The target, a tail fiber assembly protein from Salmonella enterica: MSYHHGMPFDPQNTDVKETDQFGRKYATRYCTGTGQRDVFPSPIHATEAARIKAQEISVAVSQIVIVQTRLLTSPKDTELNKYLEDWRRYLLEMYDINPANAPQQVGLWPKKPTEV

The starting binder, an antibody Fv with heavy-chain and light-chain variable domains: VH: EVQLVESGGGLVQPGGSLRLSCAASGFTSSSGYMHWVRQSPGKGLEWVARIYLSFGDERYADSVKGRFTISADTSKNTAYLQMNSLRAEDTAIYYCSRTELNNGKLLTYWGQGTLVTVSS VL: DIQMTQSPILLSASVGDRVTITCRASQDIDYNLAWYQQRTNGSPRLLIYSASYLASGVPSRFSGSRSGTDFTLTISSLQPEDIADYYCQQLDSESFTFGAGTKVEIK

Here is the predicted structure of the unmutated complex.
Amino acid sequence: MSYHHGMPFDPQNTDVKETDQFGRKYATRYCTGTGQRDVFPSPIHATEAARIKAQEISVAVSQIVIVQTRLLTSPKDTELNKYLEDWRRYLLEMYDINPANAPQQVGLWPKKPTEV
Amino acid sequence: EVQLVESGGGLVQPGGSLRLSCAASGFTSSSGYMHWVRQSPGKGLEWVARIYLSFGDERYADSVKGRFTISADTSKNTAYLQMNSLRAEDTAIYYCSRTELNNGKLLTYWGQGTLVTVSS
Amino acid sequence: DIQMTQSPILLSASVGDRVTITCRASQDIDYNLAWYQQRTNGSPRLLIYSASYLASGVPSRFSGSRSGTDFTLTISSLQPEDIADYYCQQLDSESFTFGAGTKVEIK
Repeated sequence: MSYHHGMPFDPQNTDVKETDQFGRKYATRYCTGTGQRDVFPSPIHATEAARIKAQEISVAVSQIVIVQTRLLTSPKDTELNKYLEDWRRYLLEMYDINPANAPQQVGLWPKKPTEV
Repeated sequence: EVQLVESGGGLVQPGGSLRLSCAASGFTSSSGYMHWVRQSPGKGLEWVARIYLSFGDERYADSVKGRFTISADTSKNTAYLQMNSLRAEDTAIYYCSRTELNNGKLLTYWGQGTLVTVSS
Repeated sequence: DIQMTQSPILLSASVGDRVTITCRASQDIDYNLAWYQQRTNGSPRLLIYSASYLASGVPSRFSGSRSGTDFTLTISSLQPEDIADYYCQQLDSESFTFGAGTKVEIK
């Protein structure tokens, strides 16, 4: 076990992240006497890795089609073309992941593209 | 056993060119990232470039864009850094570093480094 | 690019002291931060990933934590072999920016 469950949640600590980029809850641990909160990414097991891979390939394919469609009216938009390239890279990186040996920490997975 | 060996460093005059090589062995996958990171007394560690080995997709630090080109020959398990229009501030030890897919983006493996000196 | 502001630049301490090095990111990087150790004449060595997880073979006296955009590397009891330069690196964006480094030395 690489983390500890926390004591009661302190709603006044606004710096704590609630979920990761795949919608999974962060693990928490804190001391109620100090209000300190130790929040960290929880491990991704092989079954969950397989689910995430399949979900994110589907998301990437949908986004590629959408961005390609948007480019029909703005074919020389450099920022939109970069966004398309980022989604294509994301798709291929996800395809390369073997769920049985996938990264266990969410931050080590491909980062979902964001539009500039 | 995983091993990365850099070569091609040396002394070069400003405006000159040099090509670095990074030979990899012991990796079970030909996919992932290969990085170049340099280190100088004045700037510490500075990321330079990386290539995604499966697809040849490249990214560069702003300080080297247009002057440096990263490439890879996956059949030889070797990455290259072509350095053109060299400047004195490019003087550094150049490391290659490789990720593994199960470690994602982490710079887990590092070579021994190769020294590049740019001076008149 | 995400700027990583690392402090202190130089840290002198005695064997057994608790040592703390900090990095501040210029924007939210989630937990996507690594710490490296580099001994004299050596290559960098990964110490900490995902802000708080120890890399394989790293002594338990090393720990990492996050509070917002502030990240901390702690050595609970400094040992002679911990004399080295320490660097943080953000892994959130593809600029992969390093902090300027901290030299740790023994008084």

In the starting model, the heavy chain's CDR-H2 lay along a target helix bearing R89, L92, E93 and D96, while CDR-H3 reached target N101 and L108. The light chain met target K17, Y26, the V39–P41 stretch, Q105 and K111. Numbering runs sequentially along each chain, not by an antibody scheme. All structures and binding effects here, however plausible, were computed and not measured.

Each step tested one swap on the parent, meaning the best design up to that point.

## Step 1: light-chain D30→Y

Light-chain D30, in CDR-L1, lay against target K17 and hydrogen-bonded to target Y26. Computed against the parent, D30→Y came out negative for binding. The variant could not be placed reliably on the target, so its contacts were uncertain. A small acid beside a lysine may simply have fitted better than a bulky, neutral ring.

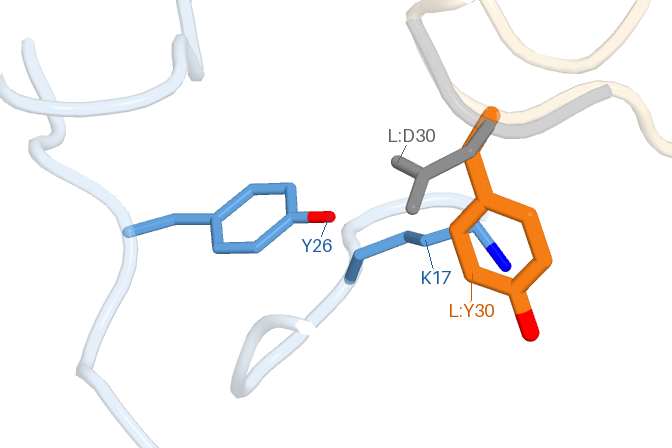
Light-chain D30→Y, laid onto the parent's pose near target K17 and Y26, with the old side chain gray, the new one orange and target residues blue. Dashes in these pictures mark polar contacts in a single prediction; the text counts only contacts that most of the models share.

## Step 2: light-chain D28→E

In the same loop, light-chain D28 formed a salt bridge with target K17. With D28→E, predicted affinity was lower than the parent's. The glutamate found no lasting partner and the pose moved. Heavy-chain N102 picked up target P103, but light-chain D30 lost target K17 and Y26, and light-chain Y31 lost its hydrogen bond to the target V39 backbone. Since the charge was unchanged, the extra methylene probably spoiled the loop's fit.

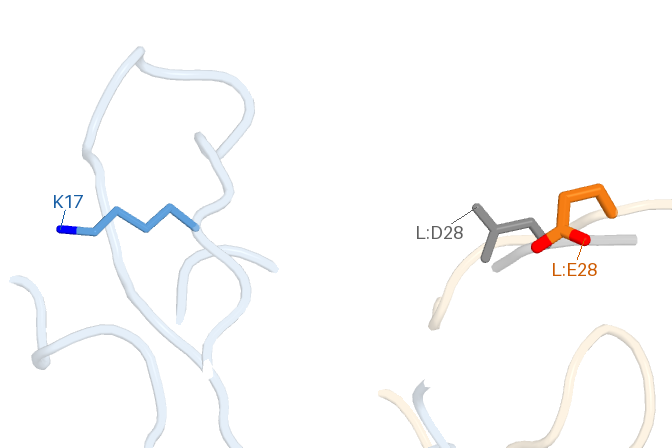
Light-chain D28→E, shown with target K17.

## Step 3: light-chain F96→W

Light-chain F96, in CDR-L3, had no consistent contact with the target. The F96→W swap boosted predicted affinity, and this variant became the parent.

The tryptophan made no consistent contact either, but the pose shifted. Heavy-chain N102 and K105 gained hydrogen bonds to the target backbone at N98 and G107, respectively. Light-chain R66 no longer sat near the like charge of target K17, though light-chain Y53 gave up its bond to the target P41 backbone. The effect was presumably indirect: this position usually lies where the two variable domains meet, and a larger ring could have repositioned CDR-H3.

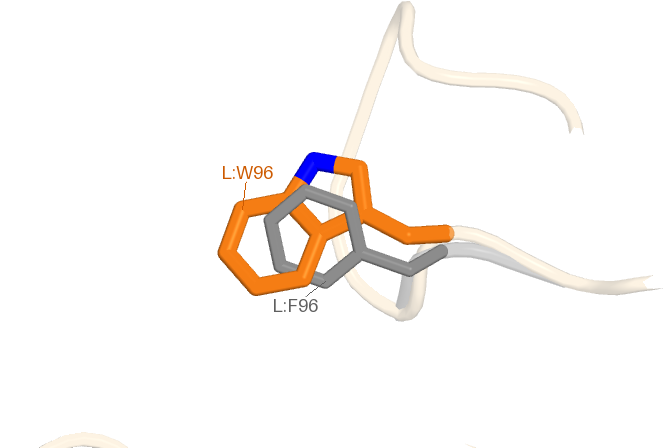
Light-chain F96→W, with no target residue near enough to be drawn.

## Step 4: heavy-chain D57→Y

Heavy-chain D57, in CDR-H2, leaned on target R89 and formed a salt bridge with it, but also sat close to the like charge of target E93. Edited by D57→Y, the binder was expected to bind more strongly, and the swap was carried forward.

The tyrosine spread across target E85, R89 and L92, and heavy-chain K105 settled against target L108. Long charged side chains have nonpolar stems on which a ring can rest. That packing, with relief from the acid–acid repulsion, likely outweighed the lost salt bridge.

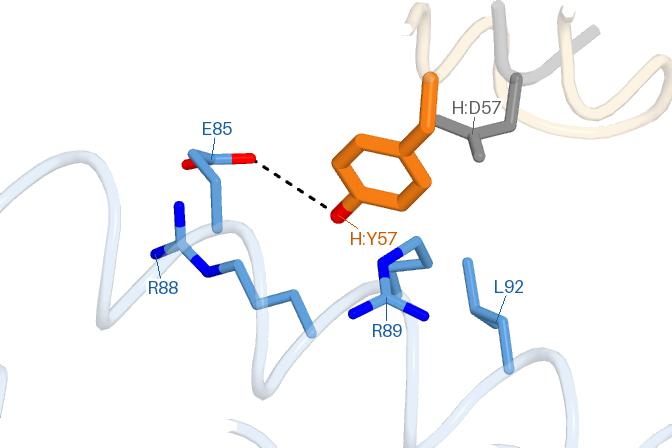
Heavy-chain D57→Y, shown with target E85, R88, R89 and L92.

## Step 5: light-chain Y31→R

Light-chain Y31, in CDR-L1, covered target V39, F40 and P41, and hydrogen-bonded to target D38 and the V39 backbone. In silico, Y31→R lowered affinity. Arginine kept only the contact with P41, and neighboring light-chain D30 lost its bond to target Y26. Even with an acid nearby, a flexible cation seemed a poor replacement for a ring on this largely nonpolar patch.

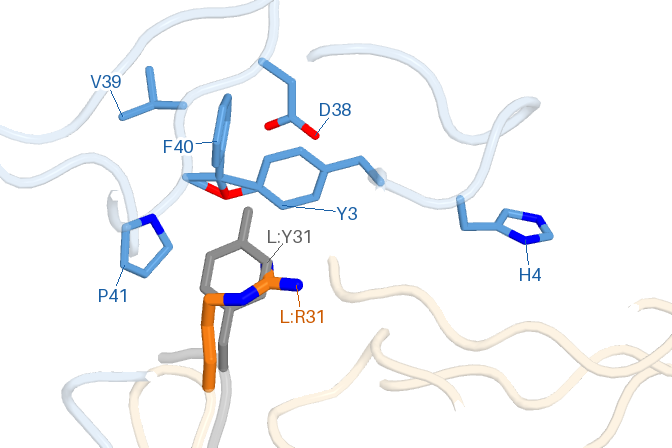
Light-chain Y31→R, shown with target Y3, H4 and D38–P41.

## Step 6: heavy-chain L101→K

Heavy-chain L101, in CDR-H3, only grazed target D96. When it was altered by L101→K, the modelled grip stayed about as it was, and the parent was retained. The lysine brushed target N101 and formed no salt bridge with D96, suggesting that it sat at the edge of the interface.

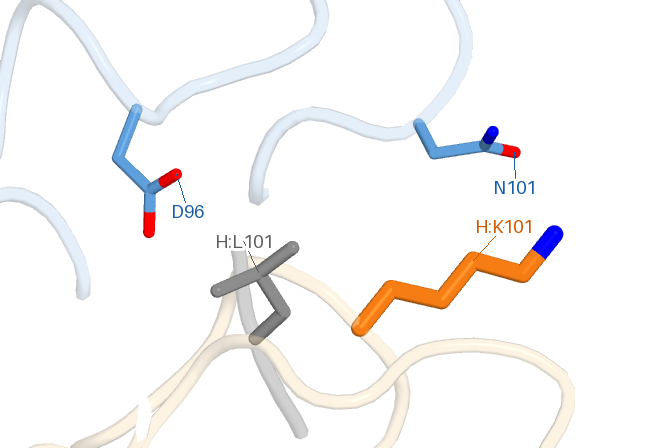
Heavy-chain L101→K, shown with target D96 and N101.

## Step 7: heavy-chain L101→F

The same leucine, with its faint contact to target D96, was next exchanged for phenylalanine. Relative to the parent, the computed effect on binding was unfavorable. Yet the ring rested on target P103 and L108, and heavy-chain N102 gained a hydrogen bond to the target D96 backbone. The pose also moved, which may have carried a cost, but the contacts did not explain the loss.

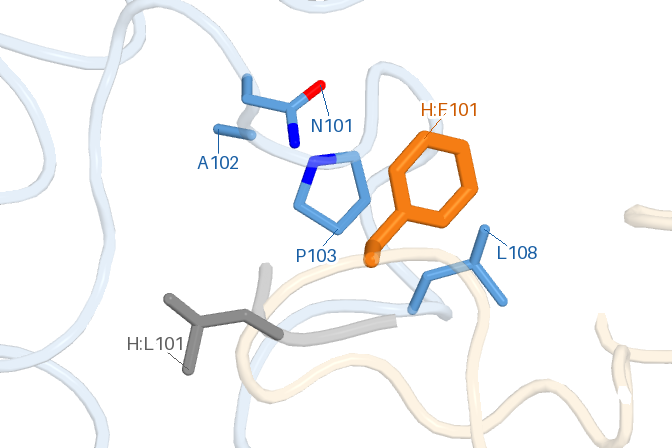
Heavy-chain L101→F, with the parent laid onto the new pose, near target N101, A102, P103 and L108.

## Step 8: heavy-chain Y57→K

Heavy-chain Y57 lay over target E85, R89 and L92. The Y57→K variant's predicted affinity was far lower than the parent's. Lysine scarcely reached R89, and new contacts from heavy-chain Y52 and S54 to target D96 did not compensate. The swap removed the ring's broad packing and put a positive charge beside an arginine, both plausible reasons for the drop.

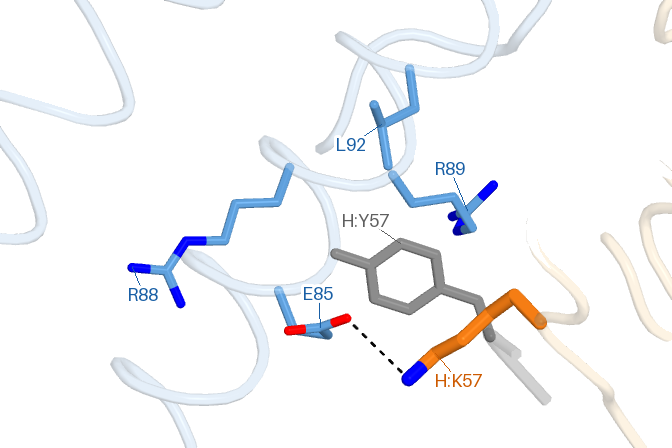
Heavy-chain Y57→K, shown with target E85, R88, R89 and L92.

## Step 9: heavy-chain F55→I

Heavy-chain F55, also in CDR-H2, rested on target L92. The F55→I swap left predicted affinity essentially intact, and the parent stayed. Isoleucine kept L92 and also touched target R89. Heavy-chain Y57 gained a hydrogen bond to target D86, and heavy-chain R59 was no longer near the like charge of target K82, without net benefit. Covering L92 apparently did not require a ring.

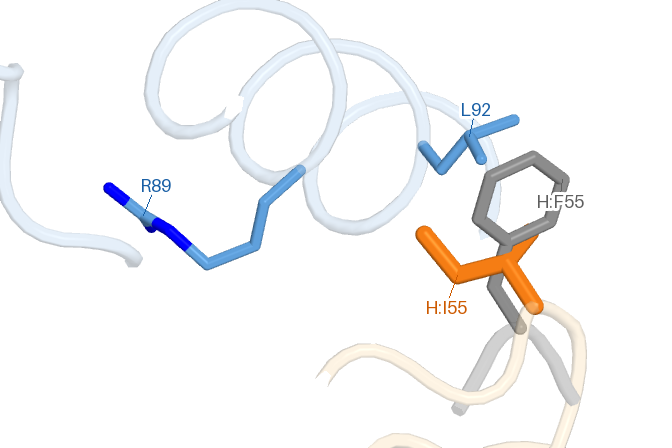
Heavy-chain F55→I, shown with target R89 and L92.

## Step 10: light-chain Y31→K

Light-chain Y31 still lay across target V39–P41, hydrogen-bonded to target D38 and the V39 backbone. Given Y31→K, the binder was predicted to bind less strongly. Lysine made only glancing contact with V39, the pose shifted, and light-chain D30 again lost its bond to target Y26. Taken with the arginine result, this suggested that the tyrosine both covered the patch and steadied its loop.

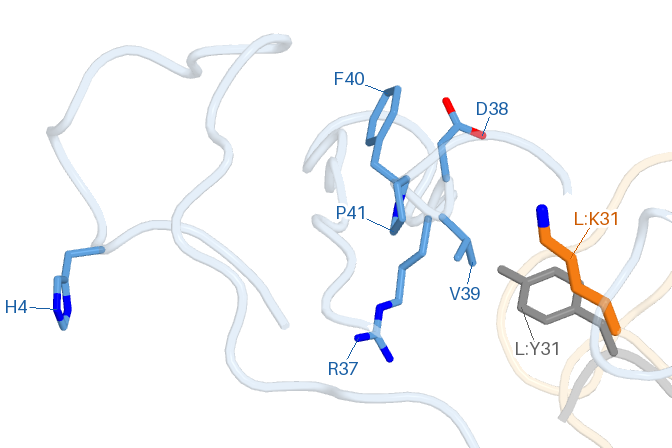
Light-chain Y31→K, shown with target H4 and R37–P41.

## Step 11: heavy-chain L101→R

Here heavy-chain L101, just within reach of target D96, became arginine. In silico, the swap did not appreciably alter affinity, and it was not kept. Arginine only skimmed D96, as leucine had. A nearby acid was apparently of little use without the geometry for a salt bridge.

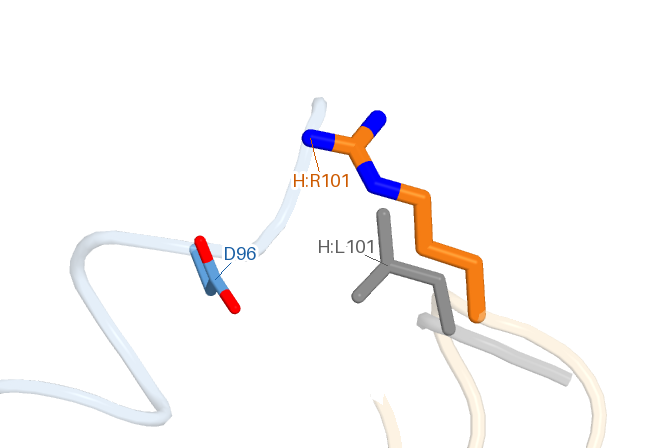
Heavy-chain L101→R, shown with target D96.

## Step 12: heavy-chain L101→Y

Tyrosine then replaced heavy-chain L101 and its marginal contact with target D96. The computed hold on the target remained much the same, so leucine stayed. The ring met target P103, and heavy-chain Y52 came to rest against target D96. Unlike phenylalanine, tyrosine did not shift the pose, which may be why it was tolerated. Neither ring turned extra contact into a predicted gain.

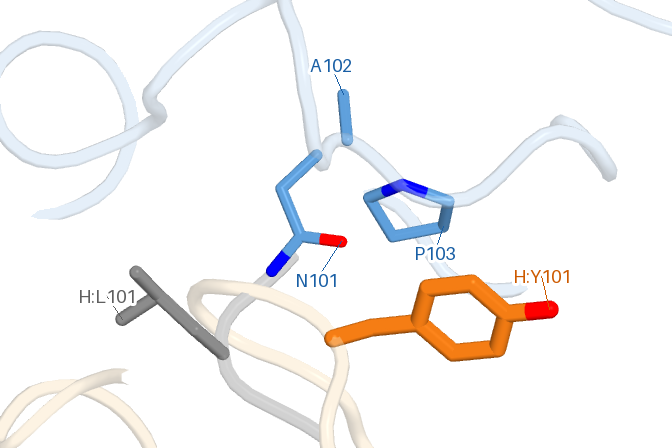
Heavy-chain L101→Y, with the parent laid onto the new pose, near target N101, A102 and P103.

## Step 13: heavy-chain K105→Q

Heavy-chain K105, in CDR-H3, hydrogen-bonded to the target backbone at G107 and W109 and lay along target L108. Computed against the parent, K105→Q was strongly negative for binding.

Glutamine lost those bonds and hardly touched L108. The pose moved, and light-chain S50 lost target Q105. New contacts from heavy-chain S54 to target D96, and from light-chain Y31 and Y53 to target K17 and F40, did not make up the difference. Lysine probably served as an anchor, its stem against the leucine and its ammonium group among backbone carbonyls, a role the shorter, neutral amide could not fill.

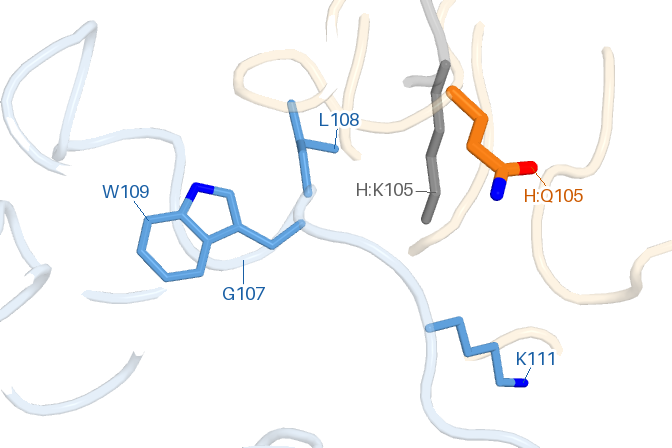
Heavy-chain K105→Q, shown with target G107, L108, W109 and K111.

## Step 14: heavy-chain F55→Y

Heavy-chain F55 sat against target L92. With F55→Y, predicted affinity was higher than the parent's, and the swap was kept. The ring stayed on L92 while the added hydroxyl allowed a hydrogen bond to target D96. Heavy-chain Y52 also gained packing on L92 and a bond to its backbone. Since isoleucine had only matched phenylalanine, the advantage likely came from adding a polar bond without surrendering the nonpolar contact.

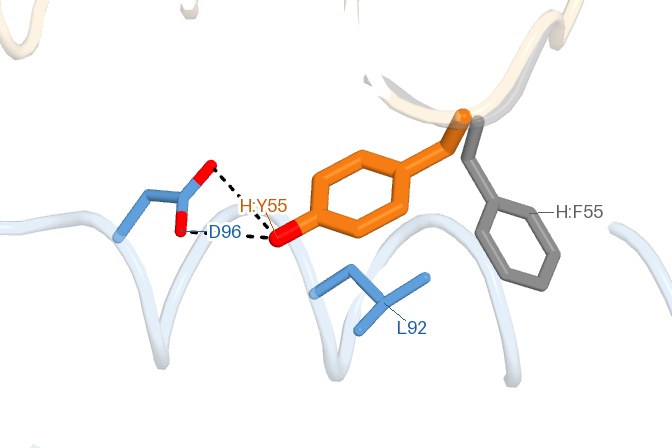
Heavy-chain F55→Y, shown with target L92 and D96.

## What the predictions favor

The best design combined light-chain F96→W with heavy-chain D57→Y and F55→Y. It was predicted to bind far better than the start, with a confidently modelled interface.

Its sequence: VH: EVQLVESGGGLVQPGGSLRLSCAASGFTSSSGYMHWVRQSPGKGLEWVARIYLSYGYERYADSVKGRFTISADTSKNTAYLQMNSLRAEDTAIYYCSRTELNNGKLLTYWGQGTLVTVSS VL: DIQMTQSPILLSASVGDRVTITCRASQDIDYNLAWYQQRTNGSPRLLIYSASYLASGVPSRFSGSRSGTDFTLTISSLQPEDIADYYCQQLDSESWTFGAGTKVEIK

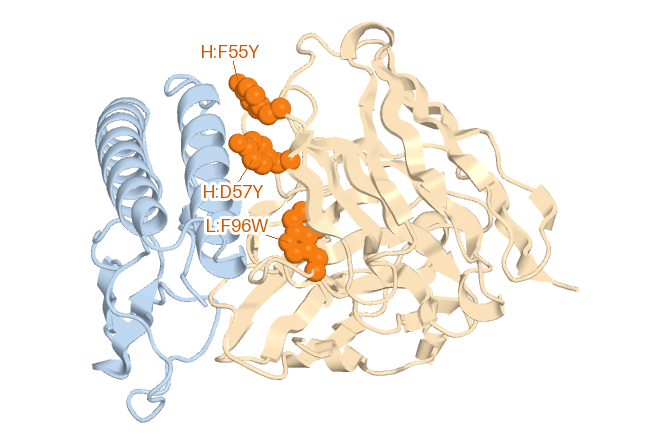
The final complex, with the target pale blue, the binder pale orange and the side chains that differ from the start as orange spheres.

Along the target helix, the predictions favored tyrosines despite the many charges there. Heavy-chain Y57 covered target E85, R88, R89 and L92, while heavy-chain Y55 and Y52 combined packing on L92 with hydrogen bonds to target D96. Heavy-chain S31 and Y33 added bonds to target D96 and E93, though neither was varied. At target G107–W109, the models favored the long, charged donor of heavy-chain K105.

On the light chain, they favored aspartates at 28 and 30 facing target K17 and Y26, tyrosine at 31 over target V39–P41, and tryptophan at 96, apparently as indirect support.

The costliest predicted swaps were lysine at heavy-chain 57 and glutamine at heavy-chain 105. The models also argued against a cation at light-chain 31, glutamate at light-chain 28 and, with an uncertain pose, tyrosine at light-chain 30. Heavy-chain 101 tolerated lysine, arginine and tyrosine without gain, but phenylalanine was disfavored there.